# Side-chain changes in an antibody Fv directed at a TfoX family protein

The target is a TfoX family protein from Actinomycetes, possibly a single domain of it. The binder is an antibody Fv.

Target: MTMGNSDVVERIRDALHTGRTVREVRMFGGQCFMVDEKLLLGVMKDGALLVRTNPENGDDLLAVDGAKQAEMGAGRSMGPSWVSVAPEAVATEEALQFWMDEALAYNATITDR

Starting design: VH: QVQLVQSGAEVKKPGSSVKVSCKASGGSINDDINSWVRQAPGQGLEWMGWIMIFAGAYNYAQKFQGRVIITADESSNTAYMELNSLKSEDTAVYYCAKKPDDDEDDPDDDNYEPGMIWGQGTMVTVSS VL: DIVLTQTPLSLPVSLGDQASISCRSSQSLSDDDDLSDIHWYLQKPGQSPKLLIYKATIKDSGVPDRFSGSGSGTDFTLKISRVEAEDLGVYFCSQEDEFFIFTFGAGTKLELK

Modelled complex:
């Protein structure tokens, strides 16, 4: 089932509601989620998912269909932790959950969770 | 209120490196965008880069790619800017500045702080 | 990359004069509905820059009424209705993009004739 931007944001919101300190911020032109005061991920204006992941998994994650190195304008990388995932590549609940799990796993390592 | 206190003036030789510190008080450096701007004598302001600790991200101006390293130590609440391979043209006052990461709300809000908070500046002189 | 062009670079005045400083952007900074992210700073000798005007038109707290900002799109103006001695110094326009990359104009030195 294809999800719109507000549906994706609500799905993320629902998935994060238990056992965590969550704060939403407008940043990078999108709706971003902070977990334990570290940025977790965001839903961009074009529907792409900006995901903070373990940089040691970067090559494997960038090989996933629809994933690419996140950029800050043309040609500027956000660094090895950040992956941009095309909107069509997170259209299903399973695909969104995969990226949520990657982000939450990394967040736990940088927040001592 | 948040205050930024920078390390003292430095005199350096060409080819060496400098590391300027910027200690924040009144707030955590995790919560802010820590930016660095320099100003050569009699010249304008030049953005060098920033670090966002909360996002694990940094960004450098193209002119300084490969020579600048911006870091931070959350435990000491201190950001650092290191500039390598110094040249006489790098003689400047170096400022740290921070922009809070909380959504800057409606500018009519009494608590809204729209501008950067600037450190006092650090003079770096590069000469033989 | 956005370029900000300030004119004039030097503006000699007498106290009591009106002063007008221009900042032109190489690209449009807003559509008609949004405030532009153009800011104006004054830097006095030996001091850090101090914010005067943000979002093209909004005076920062404590800024005297003689200062006003205007403009939209690519052309922005700072006006001082009657210059006082405390107004002397270098004026910079600046802008930030959605990735917090800052660009500064070259500055306009307001100085006595």
């Amino acid at each position: 089932m294809t999800m719109g931007n507000s549906d994706v944001v609500e799905r993320i919101r629902d998935a994060l509601h238990t056992g965590r300190t969550v704060r939403e911020v407008r940043m990078f032109g999108g709706q971003c989620f902070m977990v334990d005061e570290k940025l977790l991920l965001g839903v961009m204006k074009d529907g792409a998912l900006l995901v903070r992941t373990n940089p040691e998994n970067g090559d494997d994650l960038l090989a996933v269909d629809g994933a690419k190195q996140a950029e800050m304008g043309a040609g500027r990388s956000m660094g090895p932790s950040w992956v941009s995932v095309a909107p069509e590549a997170v259209a299903t609940e399973e695909a969104l959950q995969f990226w949520m799990d990657e982000a939450l796993a990394y967040n736990a390592t940088i927040t001592d969770r | 209120q948040v205050q930024l206190v920078q390390s003292g003036a430095e005199v350096k030789k060409p080819g060496s490196s400098v590391k300027v510190s910027c200690k924040a008080s009144g707030g955590s450096i995790n919560d802010d965008i820590n930016s660095w701007v320099r100003q050569a004598p009699g010249q304008g302001l030049e953005w060098m880069g920033w670090i966002m600790i909360f996002a694990g991200a940094y960004n450098y101006a193209q002119k300084f790619q490969g020579r600048v390293i911006i870091t931070a130590d959350e435990s000491s609440n201190t950001a650092y800017m290191e500039l390598n391979s110094l040249k006489s043209e790098d003689t400047a006052v170096y400022y740290c500045a921070k922009k809070p990461d909380d959504d800057e709300d409606d500018p009519d809000d009494d608590n809204y702080e729209p501008g950067m908070i600037w450190g006092q500046g650090t003079m770096v002189t590069v000469s033989s | 990359d956005i370029v900000l062009t300030q004119t004039p670079l030097s503006l000699p005045v007498s106290l009591g004069d009106q002063a007008s400083i221009s900042c032109r952007s190489s690209q449009s900074l807003s559509d008609d509905d949004d405030l532009s992210d153009i800011h104006w700073y004054l830097q006095k000798p030996g001091q850090s820059p101090k914010l005067l005007i943000y979002k093209a038109t909004i005076k920062d707290s404590g800024v005297p009424d003689r200062f006003s900002g205007s403009g939209s799109g690519t052309d922005f103006t700072l006006k001082i209705s009657r210059v006082e001695a405390e107004d002397l110094g270098v004026y910079f326009c600046s802008q930030e993009d959605e990735f917090f990359i800052f660009t500064f104009g070259a500055g306009t030195k307001l100085e006595l004739k």

The site combines a hydrophobic patch, which includes Met27, Phe28, Leu39 and Met72, with charged residues such as Arg23, Glu37 and Lys38. Binder residues carry H: or L: for the heavy or light chain, and target residues have no prefix. Numbering is sequential along each chain.

All structures and binding outcomes described here are computed rather than measured. Each mutant is made from the running best and compared with it.

## CDR-H2 and CDR-L3 around Phe28

H:A57L replaces a CDR-H2 alanine that only grazes Met78 and Trp82. With this change, recognition of the target is predicted to improve. Leucine rests against both residues and also reaches Phe28, probably filling hydrophobic space that alanine leaves empty. A salt bridge also appears between L:Glu98 and Lys45. This mutant becomes the running best.

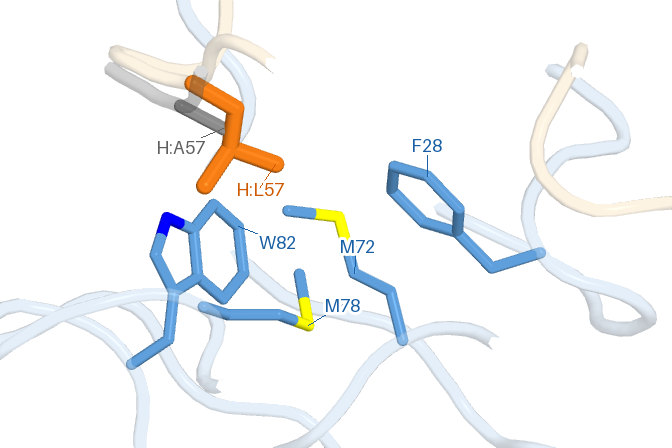
H:A57L near Phe28, Met72, Met78 and Trp82, with the old side chain in gray, the new one in orange and target residues in blue. Here and below, any dashes link polar atoms that lie close in one sampled model; the description keeps to bonds found in a majority of the models.

L:F99H alters a CDR-L3 ring that lies against Phe28, Met72 and Gly73. Modelled binding deteriorates sharply. Histidine keeps Met72 and Gly73 but loses Phe28, and the binder shifts on the target, rearranging several polar contacts. A smaller, more polar ring probably suits this nonpolar surface poorly.

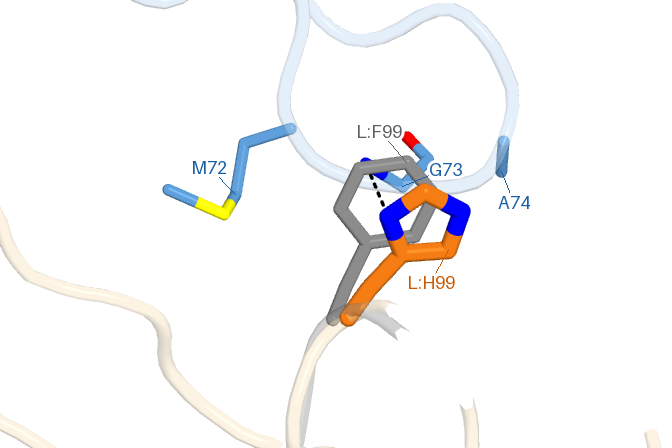
L:F99H near Met72, Gly73 and Ala74, with the old binder laid onto the new pose.

L:F99Y puts tyrosine in place of the same phenylalanine. This should leave binding about as tight as before. Tyrosine retains Phe28, Met72 and Gly73, suggesting that the six-membered aromatic ring matters and an added hydroxyl is tolerated. The L:Glu98 salt bridge disappears at no evident cost. The running best keeps phenylalanine.

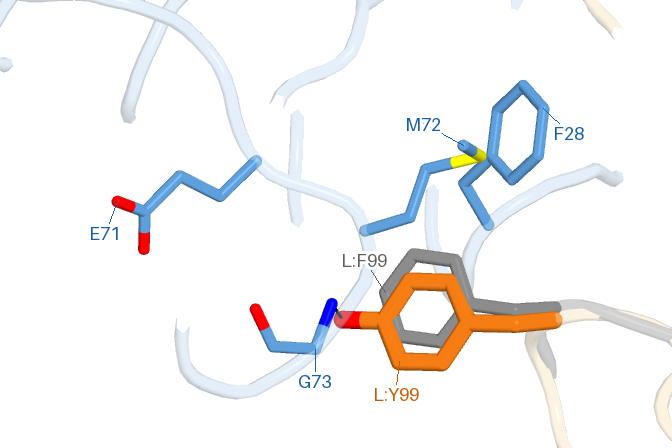
L:F99Y near Phe28, Glu71, Met72 and Gly73.

## CDR-H1 and CDR-H3 along the charged edge

H:N30H changes a CDR-H1 asparagine that hydrogen-bonds to Lys38 and the backbone of Glu37. Recognition is expected to remain essentially unaltered. Histidine keeps the backbone bond, but Lys38 loses both its hydrogen bond and its salt bridge with H:Glu74. These polar contacts appear to contribute little, and the change is not kept.

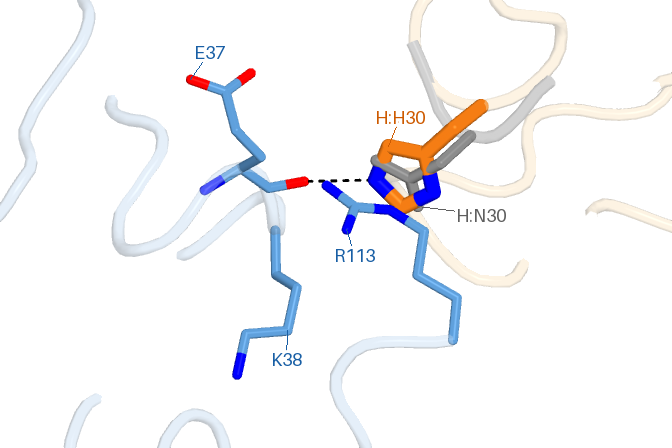
H:N30H near Glu37, Lys38 and Arg113.

H:D31R reverses the charge of an aspartate that sits close to the likewise negative Glu37. Computed binding improves. Arginine forms a salt bridge with Glu37 and lies against Arg23. Turning repulsion into attraction probably outweighs both the new positive charge near Arg23 and the loss of the H:Asn30 hydrogen bonds. The running best is now H:A57L + H:D31R.

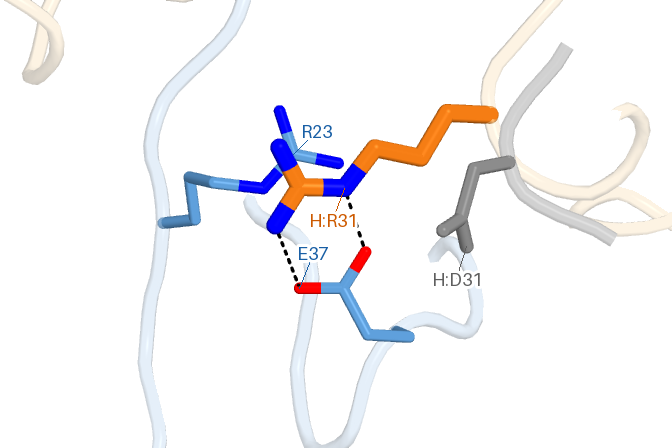
H:D31R near Arg23 and Glu37.

H:E104V removes a CDR-H3 glutamate that lies along Arg26, forms a salt bridge with it, and hydrogen-bonds to Gln31 and, backbone to backbone, to Glu24. Predicted affinity is little different. Valine preserves the backbone bond and touches Glu24, Val25 and Arg26, so nonpolar contact may offset the lost polar interactions. Glutamate stays.

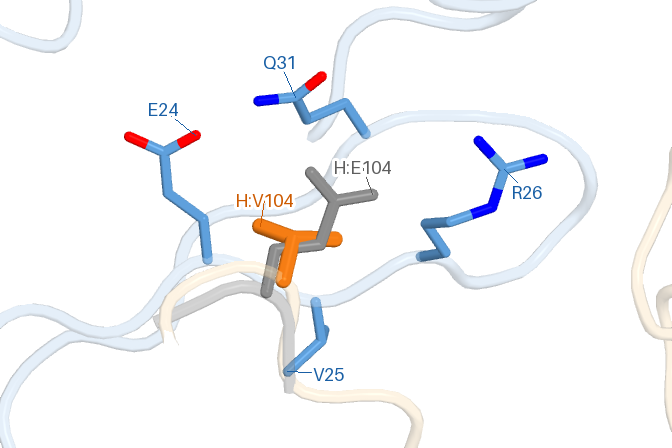
H:E104V near Glu24, Val25, Arg26 and Gln31.

H:I33V shortens a CDR-H1 side chain that just brushes Met27. Recognition should continue much as before. Valine makes no lasting contact with the target, suggesting that the original contact is too marginal to matter. The change is not carried forward.

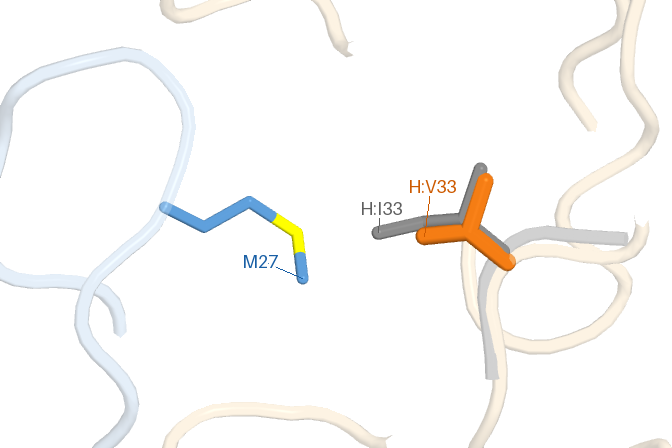
H:I33V near Met27.

## The hydrophobic patch and its rim

L:F100K replaces a CDR-L3 phenylalanine that covers Met27 and Phe28. Binding deteriorates in the model. Lysine finds no stable partner, and CDR-H3 loses contacts with Arg23 and Glu24. A flexible, charged side chain is probably a poor substitute for a ring on these nonpolar residues.

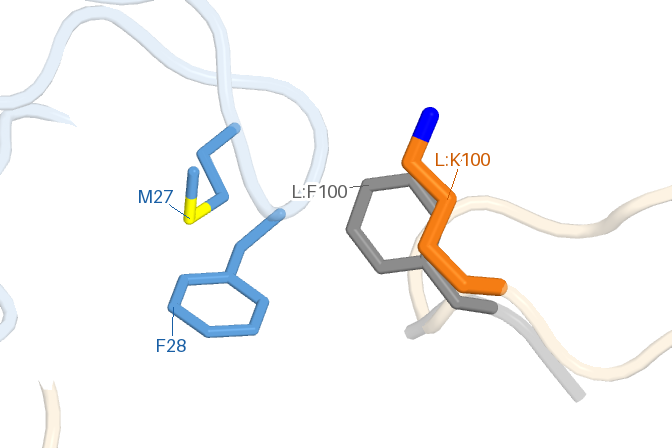
L:F100K near Met27 and Phe28.

H:L57I swaps the leucine touching Phe28, Met78 and Trp82 for its isomer. This is predicted to weaken binding. Isoleucine keeps Met78 and Trp82 but trades Phe28 for Met72, while H:Asp101 and H:Asp102 lose their contacts with Val25 and Arg26. Branching closer to the backbone probably spoils the fit, so shape appears to matter as well as hydrophobicity. Leucine stays.

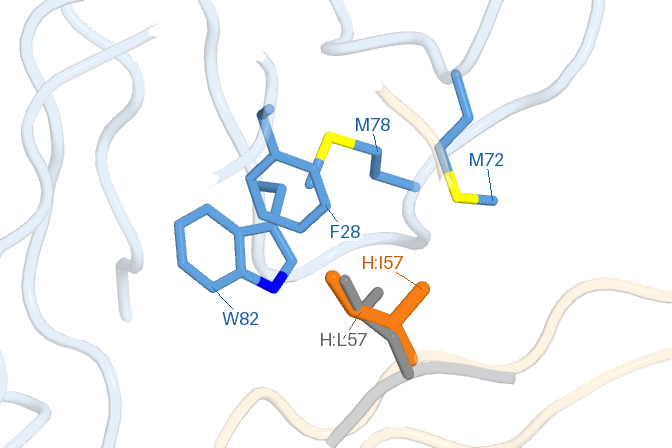
H:L57I near Phe28, Met72, Met78 and Trp82.

H:M52Y changes a CDR-H2 methionine that rests on Phe28. Recognition is expected to deteriorate markedly. Tyrosine contacts Met27 instead, and H:Phe54 loses its own contact with that residue. The hydrogen bond from the H:Ala55 backbone to Trp82 and the salt bridge between H:Asp101 and Arg23 also disappear. The rigid ring probably crowds a space that flexible methionine can accommodate.

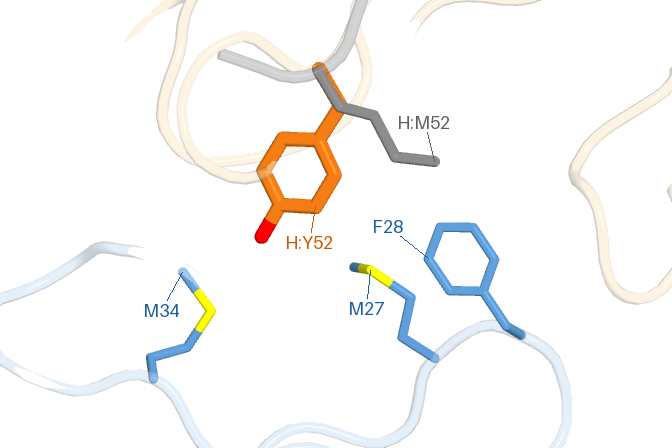
H:M52Y near Met27, Phe28 and Met34.

L:I101W enlarges a CDR-L3 residue that has no consistent contact with the target. Modelled binding remains comparable. Tryptophan reaches Arg76 and the H:Asn30 hydrogen bonds return, but L:Phe100 loses Phe28. The gains and the loss may cancel, and the change is not adopted.

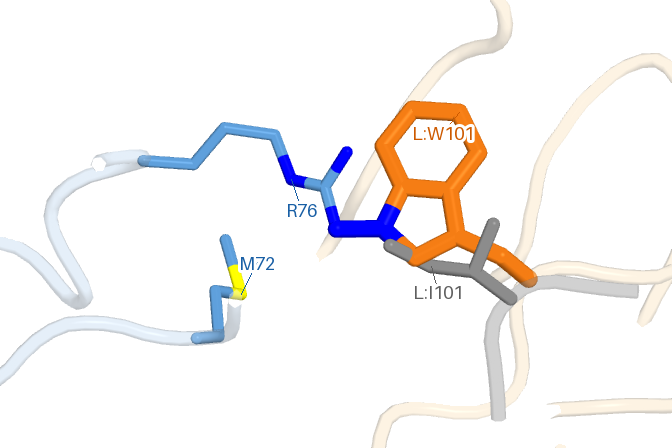
L:I101W near Met72 and Arg76.

L:I101V instead trims the same isoleucine, which stands clear of the target. This should make no real difference to binding. Valine also stays clear. Since larger and smaller side chains fare alike, the position appears peripheral, and the running best keeps isoleucine.

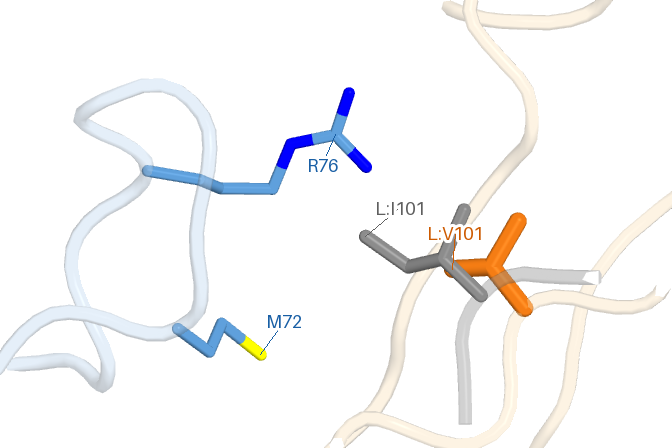
L:I101V near Met72 and Arg76.

H:L57F places an aromatic ring where leucine meets Phe28, Met78 and Trp82. Predicted recognition deteriorates severely. Phenylalanine keeps these partners and adds Leu39 and Met72, yet H:Asp101 and H:Asp102 lose Val25 and Arg26, as they do with isoleucine. The ring may be too bulky to let CDR-H3 settle on the target, which would explain why broader local contact does not help.

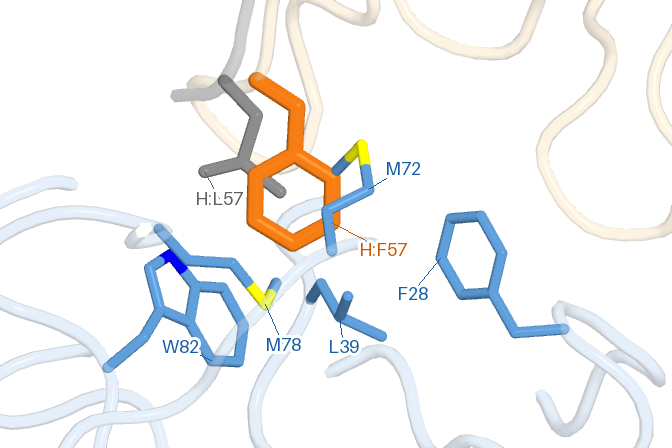
H:L57F near Phe28, Leu39, Met72, Met78 and Trp82.

## CDR-H3 and CDR-L3 along Arg26 to Gly29

H:D102I replaces a CDR-H3 aspartate that lies against Arg26 and shares a backbone hydrogen bond with it. Computed binding deteriorates. Isoleucine touches Met27 instead, and neighbouring aspartates lose contacts with Arg23, Glu24 and Val25. New bonds elsewhere, including a salt bridge from L:Asp33 to Arg26, do not compensate. Aspartate probably helps keep the loop aligned with this target strand.

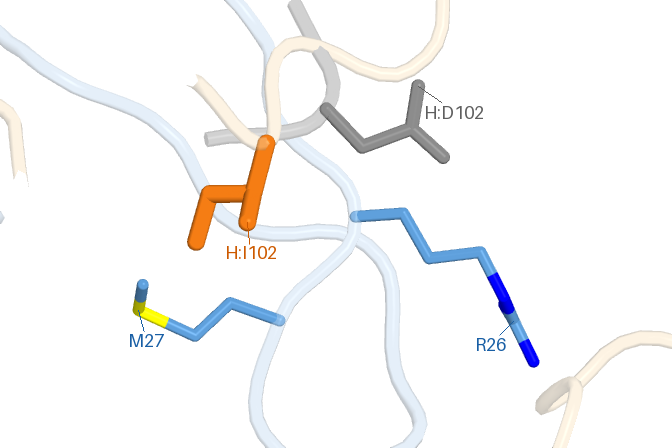
H:D102I near Arg26 and Met27.

L:E98I makes a CDR-L3 glutamate that touches Phe28 hydrophobic. Affinity is expected to stay about the same. Isoleucine keeps Phe28 and adds Gly29, suggesting that the contact does not depend on charge. The change is not kept.

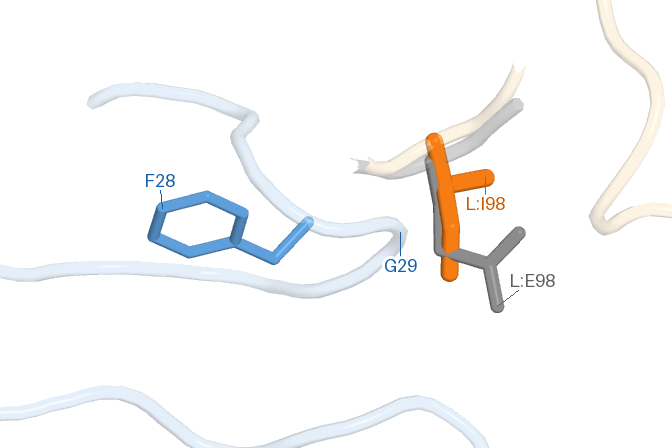
L:E98I near Phe28 and Gly29.

## The final interface

The best design overall is H:A57L + H:D31R. It is predicted to bind far better than the starting design, and its interface is modelled with confidence.

Final design: VH: QVQLVQSGAEVKKPGSSVKVSCKASGGSINRDINSWVRQAPGQGLEWMGWIMIFAGLYNYAQKFQGRVIITADESSNTAYMELNSLKSEDTAVYYCAKKPDDDEDDPDDDNYEPGMIWGQGTMVTVSS VL: DIVLTQTPLSLPVSLGDQASISCRSSQSLSDDDDLSDIHWYLQKPGQSPKLLIYKATIKDSGVPDRFSGSGSGTDFTLKISRVEAEDLGVYFCSQEDEFFIFTFGAGTKLELK

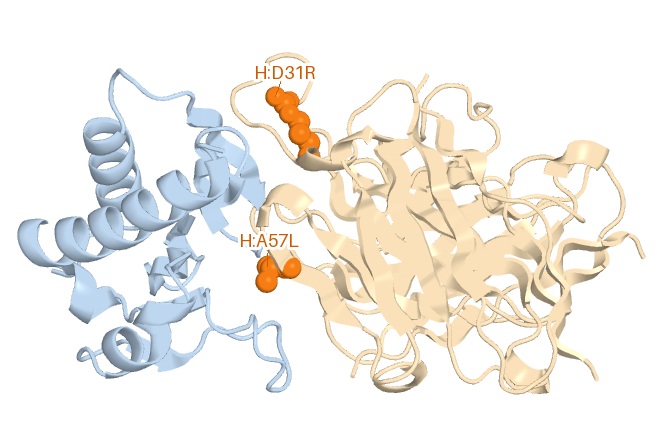
The final complex, with the target in pale blue, the binder in pale orange and the side chains that differ from the start as orange spheres.

## What the target wants from a binder

The predictions favor closely fitted hydrophobic side chains around Phe28: leucine at H:57, methionine at H:52, phenylalanine or tyrosine at L:99, and phenylalanine at L:100. H:Trp50, H:Phe54 and H:Ala55 complete the modelled patch, although no mutant tests them.

Along the charged edge, they favor arginine at H:31 opposite Glu37, and aspartate at H:102, where the acidic CDR-H3 meets the strand from Arg23 to Arg26. Positions H:30, H:33, H:104, L:98 and L:101 tolerate the changes tried, without predicted gain.

The predictions argue against bulky rings at H:52 or H:57, alanine or isoleucine at H:57, histidine at L:99, lysine at L:100, aspartate at H:31 and isoleucine at H:102. Extra contact is not enough in itself: the favored side chains fit their own site while leaving the neighbouring loops seated on the target.